Scientist: The target is an HNH nuclease domain-containing protein from Pseudomonadota: MEEQWKQISNWPHYAVSNCGRIKRLTTVKSGIAGAILSQFLVCGYPSVNFTDTGRRKSVRVHRLVAEAFLPRPKGTTEVNHIDATRSNNQVSNLEWVSASGNRKHGYDHGANDAKGERNGHSKLTEQGVREIRSRVPLTRSAQAELATKYGISVATVMDVAAKRTWKHVE

The starting nanobody, numbered sequentially along its chain, is: QVQLAESGGGLVQPGGSLRLSCSASGGSFNFLAMGWYRQAPGKQRELVASILTADGGTTNYADSVKGRFTISRDNVEKRVYLEMNNLKPEDTAVYYCNAIGTTKEYWGQGTQVTVSS

Predicted complex (target, then binder):
Amino acid sequence: MEEQWKQISNWPHYAVSNCGRIKRLTTVKSGIAGAILSQFLVCGYPSVNFTDTGRRKSVRVHRLVAEAFLPRPKGTTEVNHIDATRSNNQVSNLEWVSASGNRKHGYDHGANDAKGERNGHSKLTEQGVREIRSRVPLTRSAQAELATKYGISVATVMDVAAKRTWKHVE
Amino acid sequence: QVQLAESGGGLVQPGGSLRLSCSASGGSFNFLAMGWYRQAPGKQRELVASILTADGGTTNYADSVKGRFTISRDNVEKRVYLEMNNLKPEDTAVYYCNAIGTTKEYWGQGTQVTVSS
């Protein structure tokens, strides 16, 4: 599938792709035209920072993709990850849902029922994902080291290494 | 295949004016933005000016050219222009047209602008 880009209507200097990437369309001190924005987690959701004259905002990537590429049914207000993988923001993995429908989906998949401890406190960034993947194949000690370094489980390290998560990062 | 072609460069005295033009050819295309970059010998390429294709045509300028340069766009002919007034020796560079499409970025071959007394 060829990557397609749409300008973001409330942030005209930025565009979003159907693969979950964000680019700057103009050059300023904070960004170069054509540059792909780095992503970071906010409460477990991949996010980007937008900067415009007189304003700055962190915006969630999955919502940007859905708003640009998915028709929004009446009564839907939230965007759900169909495979429950918050880092998989390609358009085919996203759907508009109602608030009650979104809570049910998350509950059924256990995404919101983790023990509640340290959820959303991961230090994992795109740079961390690239580090994990650069060290494949991972020894058991490397798995533990990376899990500790980024505040994630060994299972999560292996999901990243296998490209089951963070599929937008190479 | 999309190609960008610049014209209007040349030699001019300090305080003079030039108008650069960039045209796109080679197929049907939709750009998200167009602009001008420049590169002087031994220096990094830098943005001069850019213009969005959306309604309103938001513009952006390098601080060094604000008030002297004006970018504009012809929506019908898919051209972008750079009006350069009150030119200074430090404006001497190769000027490149740039366009950001939906799938890729395009660059022209460049046109030389020389400001010399």
């Amino acid at each position: 599938m060829e990557e397609q880009w749409k300008q973001i209507s409330n942030w005209p200097h930025y565009a979003v792709s159907n693969c979950g990437r964000i680019k700057r369309l103009t050059t300023v001190k904070s960004g170069i035209a054509g540059a792909i924005l780095s992503q970071f987690l906010v409460c477990g959701y991949p996010s980007v920072n937008f900067t415009d004259t007189g304003r700055r905002k962190s915006v969630r990537v999955h919502r940007l993709v859905a708003e640009a590429f998915l028709p929004r049914p009446k009564g839907t207000t939230e965007v759900n990850h169909i495979d429950a993988t918050r880092s998989n923001n390609q358009v085919s993995n996203l759907e508009w849902v109602s608030a009650s429908g979104n809570r049910k989906h998350g509950y059924d998949h256990g995404a919101n029922d983790a023990k509640g401890e340290r959820n959303g406190h991961s230090k994992l960034t795109e740079q961390g994902v690239r580090e994990i993947r650069s060290r494949v194949p991972l020894t058991r000690s490397a798995q533990a080291e990376l899990a500790t370094k980024y505040g994630i489980s060994v299972a999560t390290v292996m999901d990243v290494a296998a490209k089951r998560t963070w599929k937008h990062v190479e | 295949q999309v190609q960008l072609a610049e014209s209007g460069g040349g030699l001019v005295q300090p305080g003079g004016s030039l108008r650069l033009s960039c045209s796109a050819s080679g197929g049907s295309f939709n750009f998200l933005a167009m602009g001008w970059y420049r590169q002087a010998p031994g220096k990094q390429r830098e943005l001069v000016a850019s213009i969005l294709t959306a309604d309103g045509g938001t513009t952006n300028y390098a601080d060094s050219v604000k008030g002297r340069f004006t970018i504009s766009r012809d929506n019908v002919e898919k051209r972008v222009y750079l009006e350069m007034n009150n030119l200074k020796p430090e404006d001497t560079a190769v000027y490149y047209c740039n366009a950001i499409g939906t799938t890729k970025e395009y660059w022209g071959q460049g046109t030389q602008v020389t400001v010399s007394s």

Colleague: All the structures and binding outcomes here are computational estimates, and none has been measured.

Scientist: The first design changes the binder's L to I at position 52 in CDR2 and G to S at position 101 in CDR3. How does it fare?

Colleague: It ranks worse than the start. Neither sequence is placed on the target with confidence, so contacts cannot say why. The start remains the incumbent.

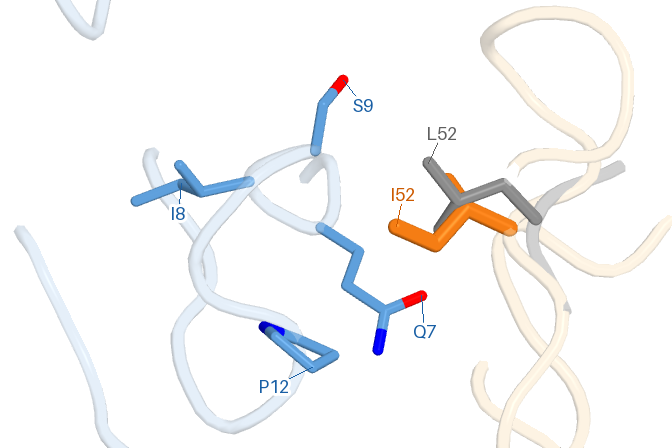
L to I at position 52 near target Q7, I8, S9 and P12, with the old binder laid onto the new pose, the old side chain gray, the new orange and target residues blue. Dashes in these pictures mark polar contacts in a single prediction; the description keeps to bonds found in a majority of the models.

Scientist: What about L to F at position 32, in CDR1?

Colleague: That is expected to hurt, so L32 stays. A larger aromatic ring replaces a branched side chain, but with the binding mode uncertain before and after, the cause is unclear.

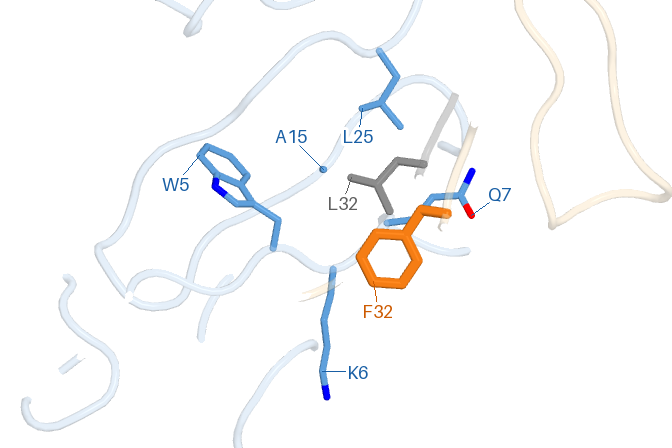
L to F at position 32, with target W5, K6, Q7, A15 and L25.

Scientist: And A to G at position 33 in CDR1, with I to L at position 100 in CDR3?

Colleague: A predicted loss, and both are dropped. Glycine loosens the backbone and leucine moves a branch point, but there is no dependable complex in which to judge either.

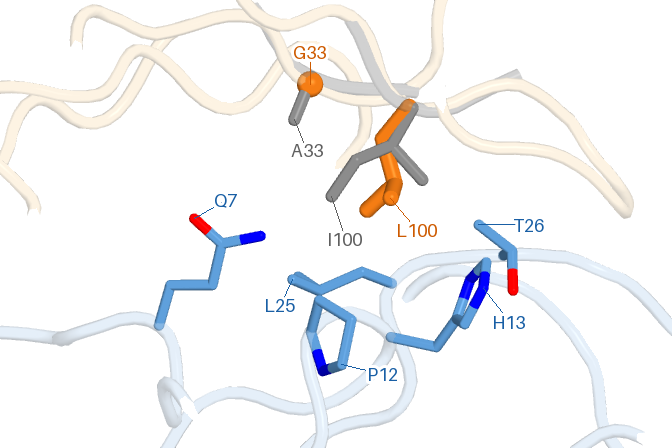
A to G at position 33 and I to L at position 100 near target P12, H13, L25 and T26, with the old binder laid onto the new pose.

Scientist: Suppose it is A to W at position 33 and L to A at position 52.

Colleague: This design ranks lower than the start too. It adds bulk to CDR1 and removes some from CDR2, and the nanobody still has no clear placement.

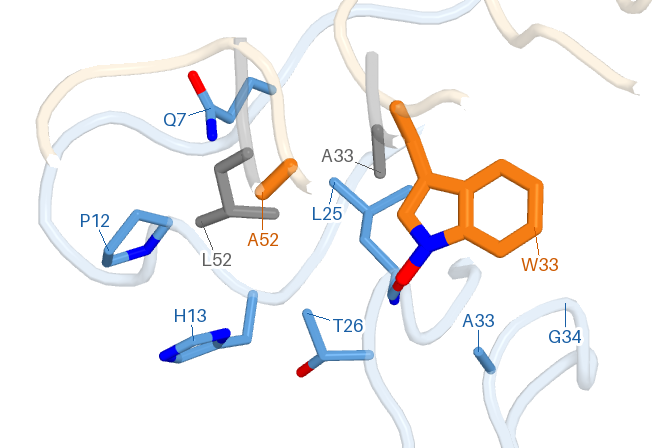
A to W at position 33 and L to A at position 52, with target residues including P12, H13, L25 and T26.

Scientist: What does G to H at position 101 do alone?

Colleague: It makes the nanobody less likely to bind, by the model. Histidine adds a polar ring and restricts the backbone, though no reliable contacts tie either to the result. The start is still the incumbent.

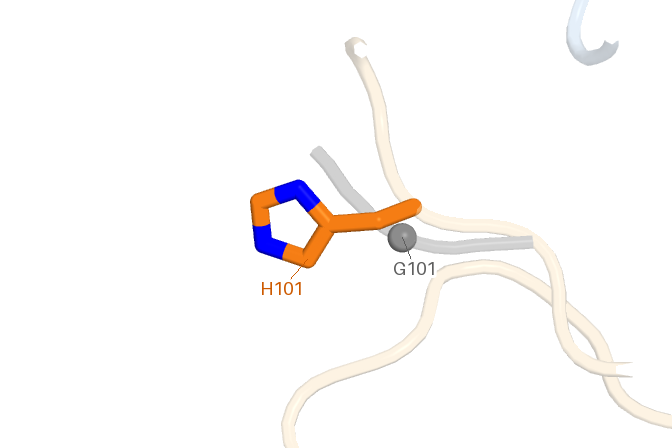
G to H at position 101, with the old binder laid onto the new pose and no target residue near enough to draw.

Scientist: Next is M to A at position 34 in CDR1, with A to S at position 54 in CDR2.

Colleague: A large predicted gain, and this becomes the incumbent. The nanobody now sits confidently on the target, and S54, which brings a hydroxyl, hydrogen bonds to target Q7. Binder A34 makes no consistent contact, though removing methionine's bulk might let nearby loops settle differently. The mutations come together, so neither can take the credit.

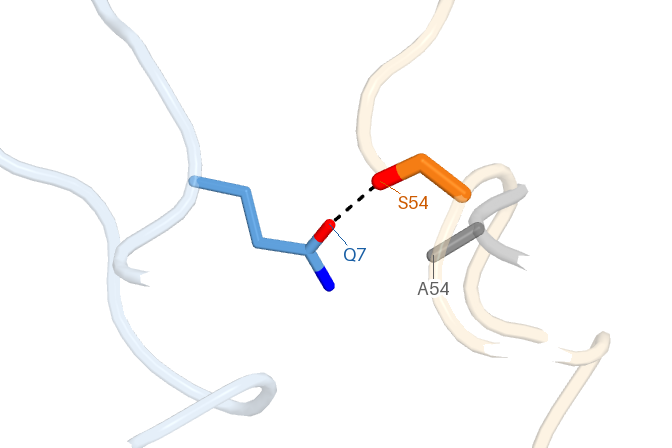
A to S at position 54, with target Q7.

Scientist: From there, what about L to V at position 52 and T to L at position 58, both in CDR2?

Colleague: The design ranks about level, so the incumbent stays. Binder L52 nestles against target P12, H13, L25 and T26, while the shorter valine only grazes those and Q7. Position 58 goes from brushing target H13 to resting against P12. That added nonpolar contact may offset the looser fit at 52.

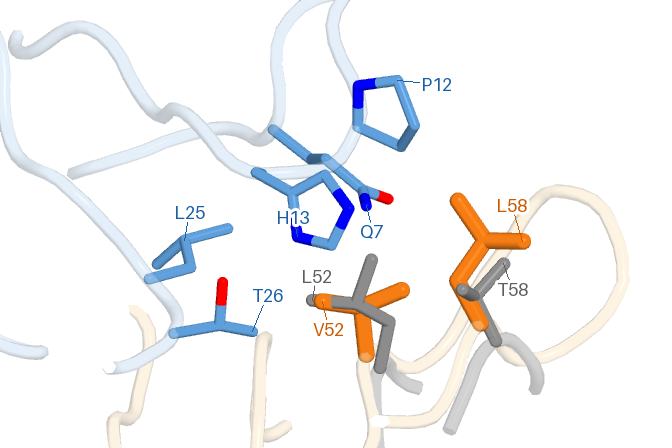
L to V at position 52 and T to L at position 58, with target Q7, P12, H13, L25 and T26.

Scientist: How about S to V at position 50 in CDR2, plus I to P at position 100?

Colleague: It ranks far worse. In the incumbent, S50 just reaches target T26, and I100 lies against target L25 and A33. With both mutated, the placement becomes uncertain. Proline could sacrifice that hydrophobic contact and bend CDR3, although the valine may contribute.

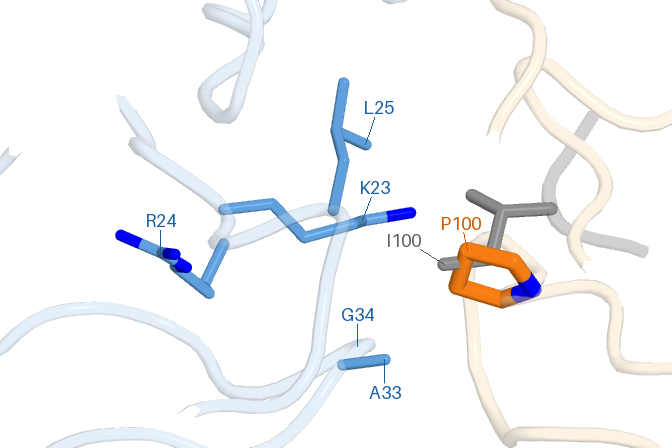
I to P at position 100, with target K23, R24, L25, A33 and G34.

Scientist: And A to P at position 33 of the binder?

Colleague: That is expected to hurt badly. The alanine fits against target L25, and with proline the model no longer finds a convincing complex. The ring may crowd that spot or distort CDR1, since it constrains the backbone and removes an amide hydrogen.

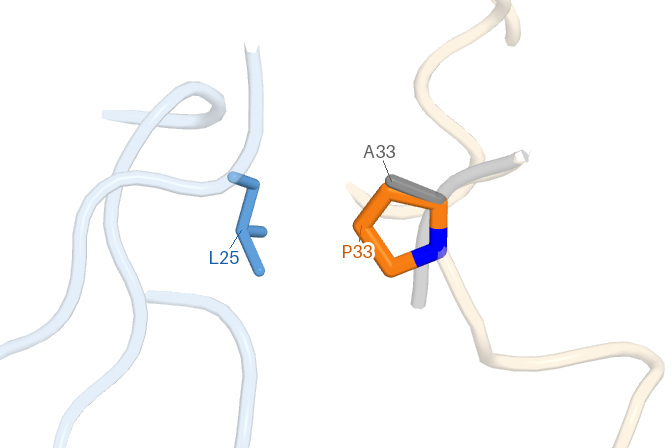
A to P at position 33 beside target L25, with the variant laid onto the earlier design's pose.

Scientist: What happens with G to P at position 56 in CDR2 and T to P at position 102 in CDR3?

Colleague: A large predicted loss, with no trustworthy placement left. G56 has no regular target partner, but T102 makes a backbone-to-backbone hydrogen bond with target W5, in a strand. Proline cannot donate such a bond and suits strand pairing poorly. That is a plausible cause, though stiffening position 56 could also matter.

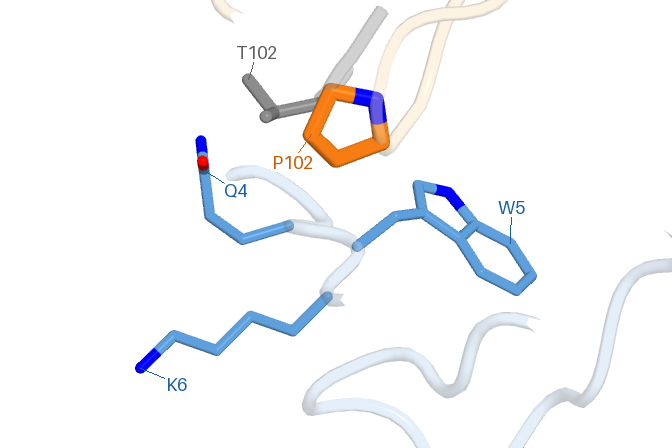
T to P at position 102 near target Q4, W5 and K6, with the variant laid onto the earlier design's pose.

Scientist: Now take T to N at position 53 and T to G at position 58, both in CDR2.

Colleague: This ranks better, and both mutations join the incumbent. The contacts do not explain it. Position 53 has no persistent contact either way, glycine gives up a faint touch on target H13, and binder S54 loses its hydrogen bond to target Q7. That bond therefore seems dispensable here.

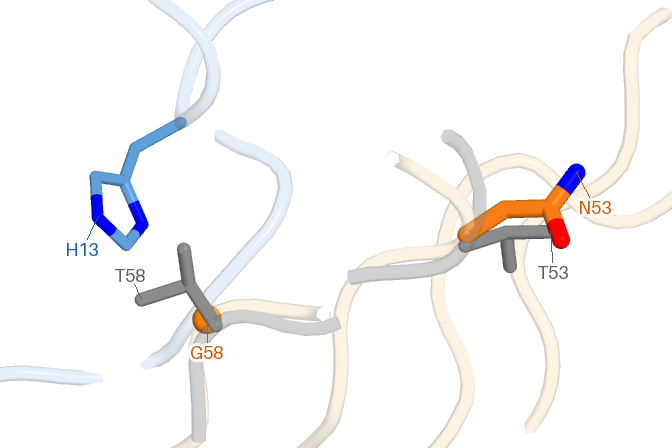
T to N at position 53 and T to G at position 58, with target H13.

Scientist: On that background, what of S to P at position 54 with G to L at position 101?

Colleague: By the model, it is far less likely to bind. S54 only skims target Q7, as G101 does target W5, yet replacing them leaves no well-defined complex. Both mutations reduce backbone freedom, so loop shape may be the issue.

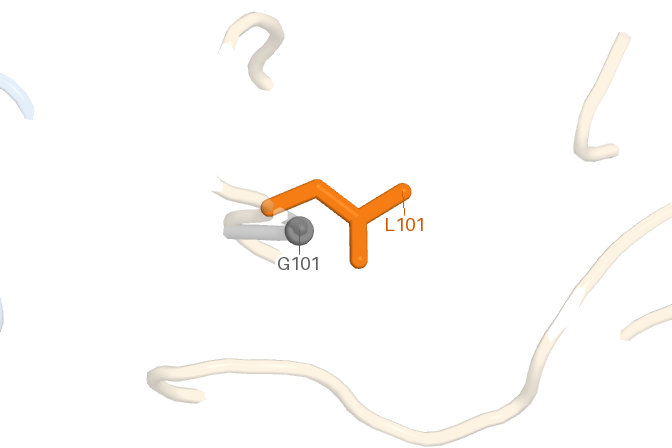
G to L at position 101, with the variant laid onto the earlier design's pose and no target residue near enough to draw.

Scientist: And S to T at position 50 with S to N at position 54?

Colleague: The pair ranks lower, so both serines stay. Threonine presses against target T26, which serine only grazes, and asparagine lightly meets target P12 as well as Q7. These contacts give no clear reason for the loss, and touching more of the target does not guarantee a better prediction.

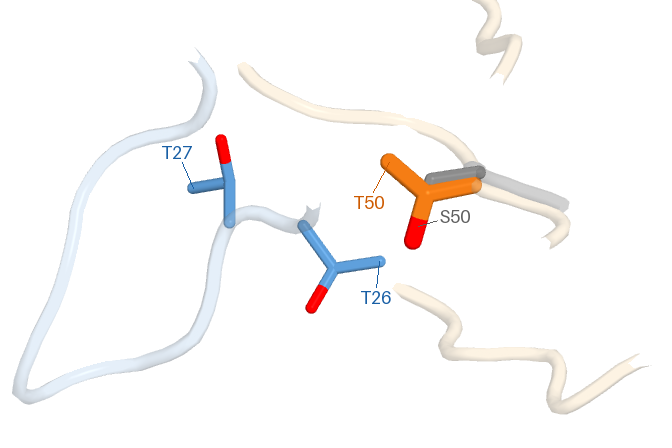
S to T at position 50, with target T26 and T27.

Scientist: What about I to G at position 100 by itself?

Colleague: It ranks far below the incumbent. Glycine removes the side chain that covers target L25 and A33, and confidence in the placement goes with it. This single mutation suggests that the position needs hydrophobic bulk, a less floppy backbone, or both.

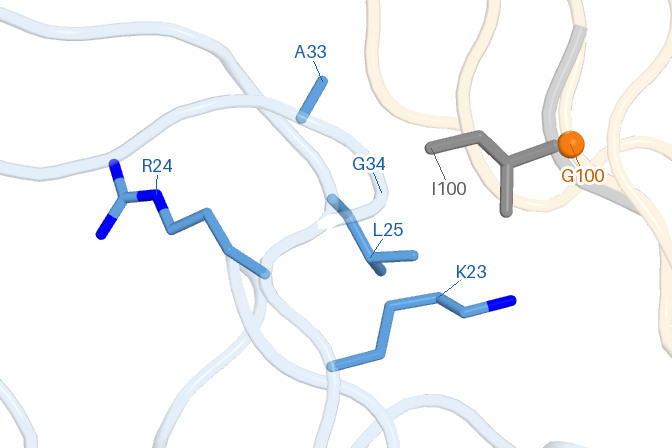
I to G at position 100 near target K23, L25 and A33, with the variant laid onto the earlier design's pose.

Scientist: How does L to Q at position 52 fare?

Colleague: It is a large predicted loss. Leucine fits against target P12, H13, L25 and T26, whereas the glutamine design has no reliable binding mode. That patch offers plenty of nonpolar surface, which probably compensates an amide poorly for giving up its water.

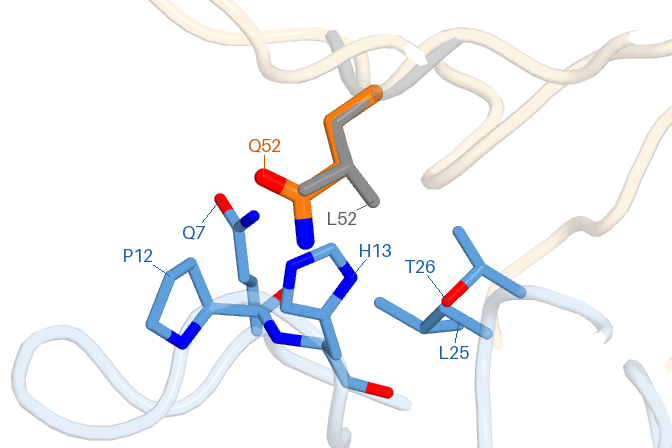
L to Q at position 52 near target P12, H13, L25 and T26, with the variant laid onto the earlier design's pose.

Scientist: And I to M at position 100?

Colleague: The ranking is essentially unchanged, and I100 is kept. Methionine leans on target K23 instead of L25 and A33, perhaps using the lysine's hydrocarbon stretch. Set beside glycine, this suggests that a sizeable nonpolar side chain matters more than its exact partners.

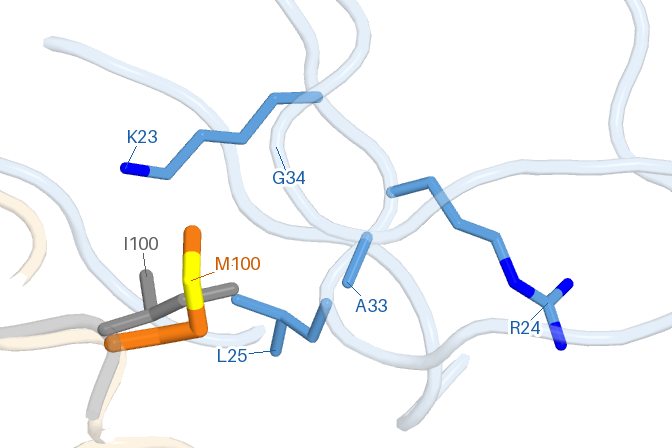
I to M at position 100, with target K23, R24, L25, A33 and G34.

Scientist: What does E to D at position 105, in CDR3, do?

Colleague: It is expected to help, and it is carried forward. Glutamate only brushes target G34, while aspartate forms a salt bridge with target K23. The charge is the same, so the likely advantage is geometry, with the shorter side chain holding its carboxylate where the lysine can meet it.

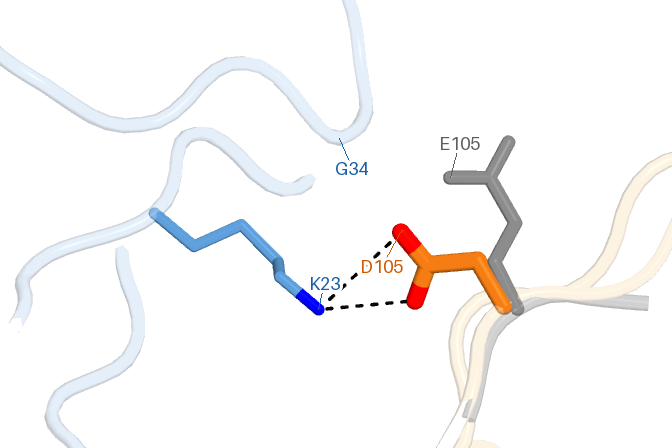
E to D at position 105, with target K23 and G34.

Scientist: Which design is best overall?

Colleague: That last one, which ranks far higher than the start: QVQLAESGGGLVQPGGSLRLSCSASGGSFNFLAAGWYRQAPGKQRELVASILNSDGGGTNYADSVKGRFTISRDNVEKRVYLEMNNLKPEDTAVYYCNAIGTTKDYWGQGTQVTVSS

It carries M to A at position 34, T to N at position 53, A to S at position 54, T to G at position 58 and E to D at position 105. Its interface is confidently predicted, and the hydrogen bond from S54 to target Q7 is present again.

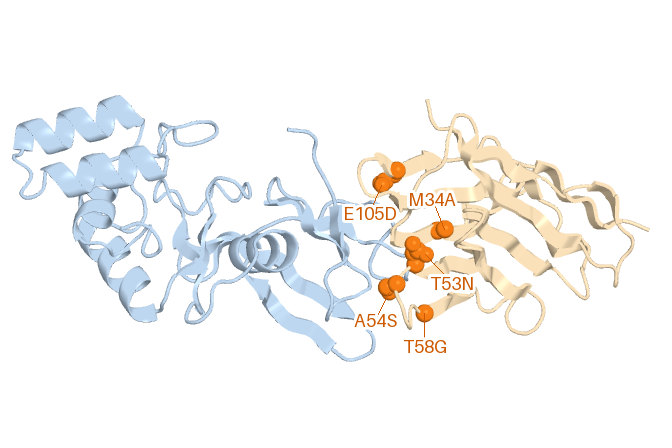
The whole final complex, with the target pale blue, the binder pale orange and side chains that differ from the start as orange spheres.

Scientist: So what does this target want from a binder?

Colleague: The predictions favor nonpolar side chains gathered around target L25, supplied by binder L32, A33, L52 and I100. L32 also meets target W5, and L52 extends over target P12, H13 and T26. They favor keeping alanine at 33, an aliphatic residue at 52 and a substantial hydrophobic one, isoleucine or methionine, at 100.

Around that center, they favor a short acid at 105 for target K23 and a backbone at 102 that can pair with target W5. Serine at 54 can bond to target Q7, though that bond comes and goes. Framework Y37 and L47 both lie against target T27, with Y37 adding a hydrogen bond, but no mutation tests them.

The predictions argue against glutamine at 52, glycine at 100 and proline at 33. Every other design that adds a proline also ranks far worse, and every design replacing G101 ranks lower, although most of that evidence comes from paired mutations.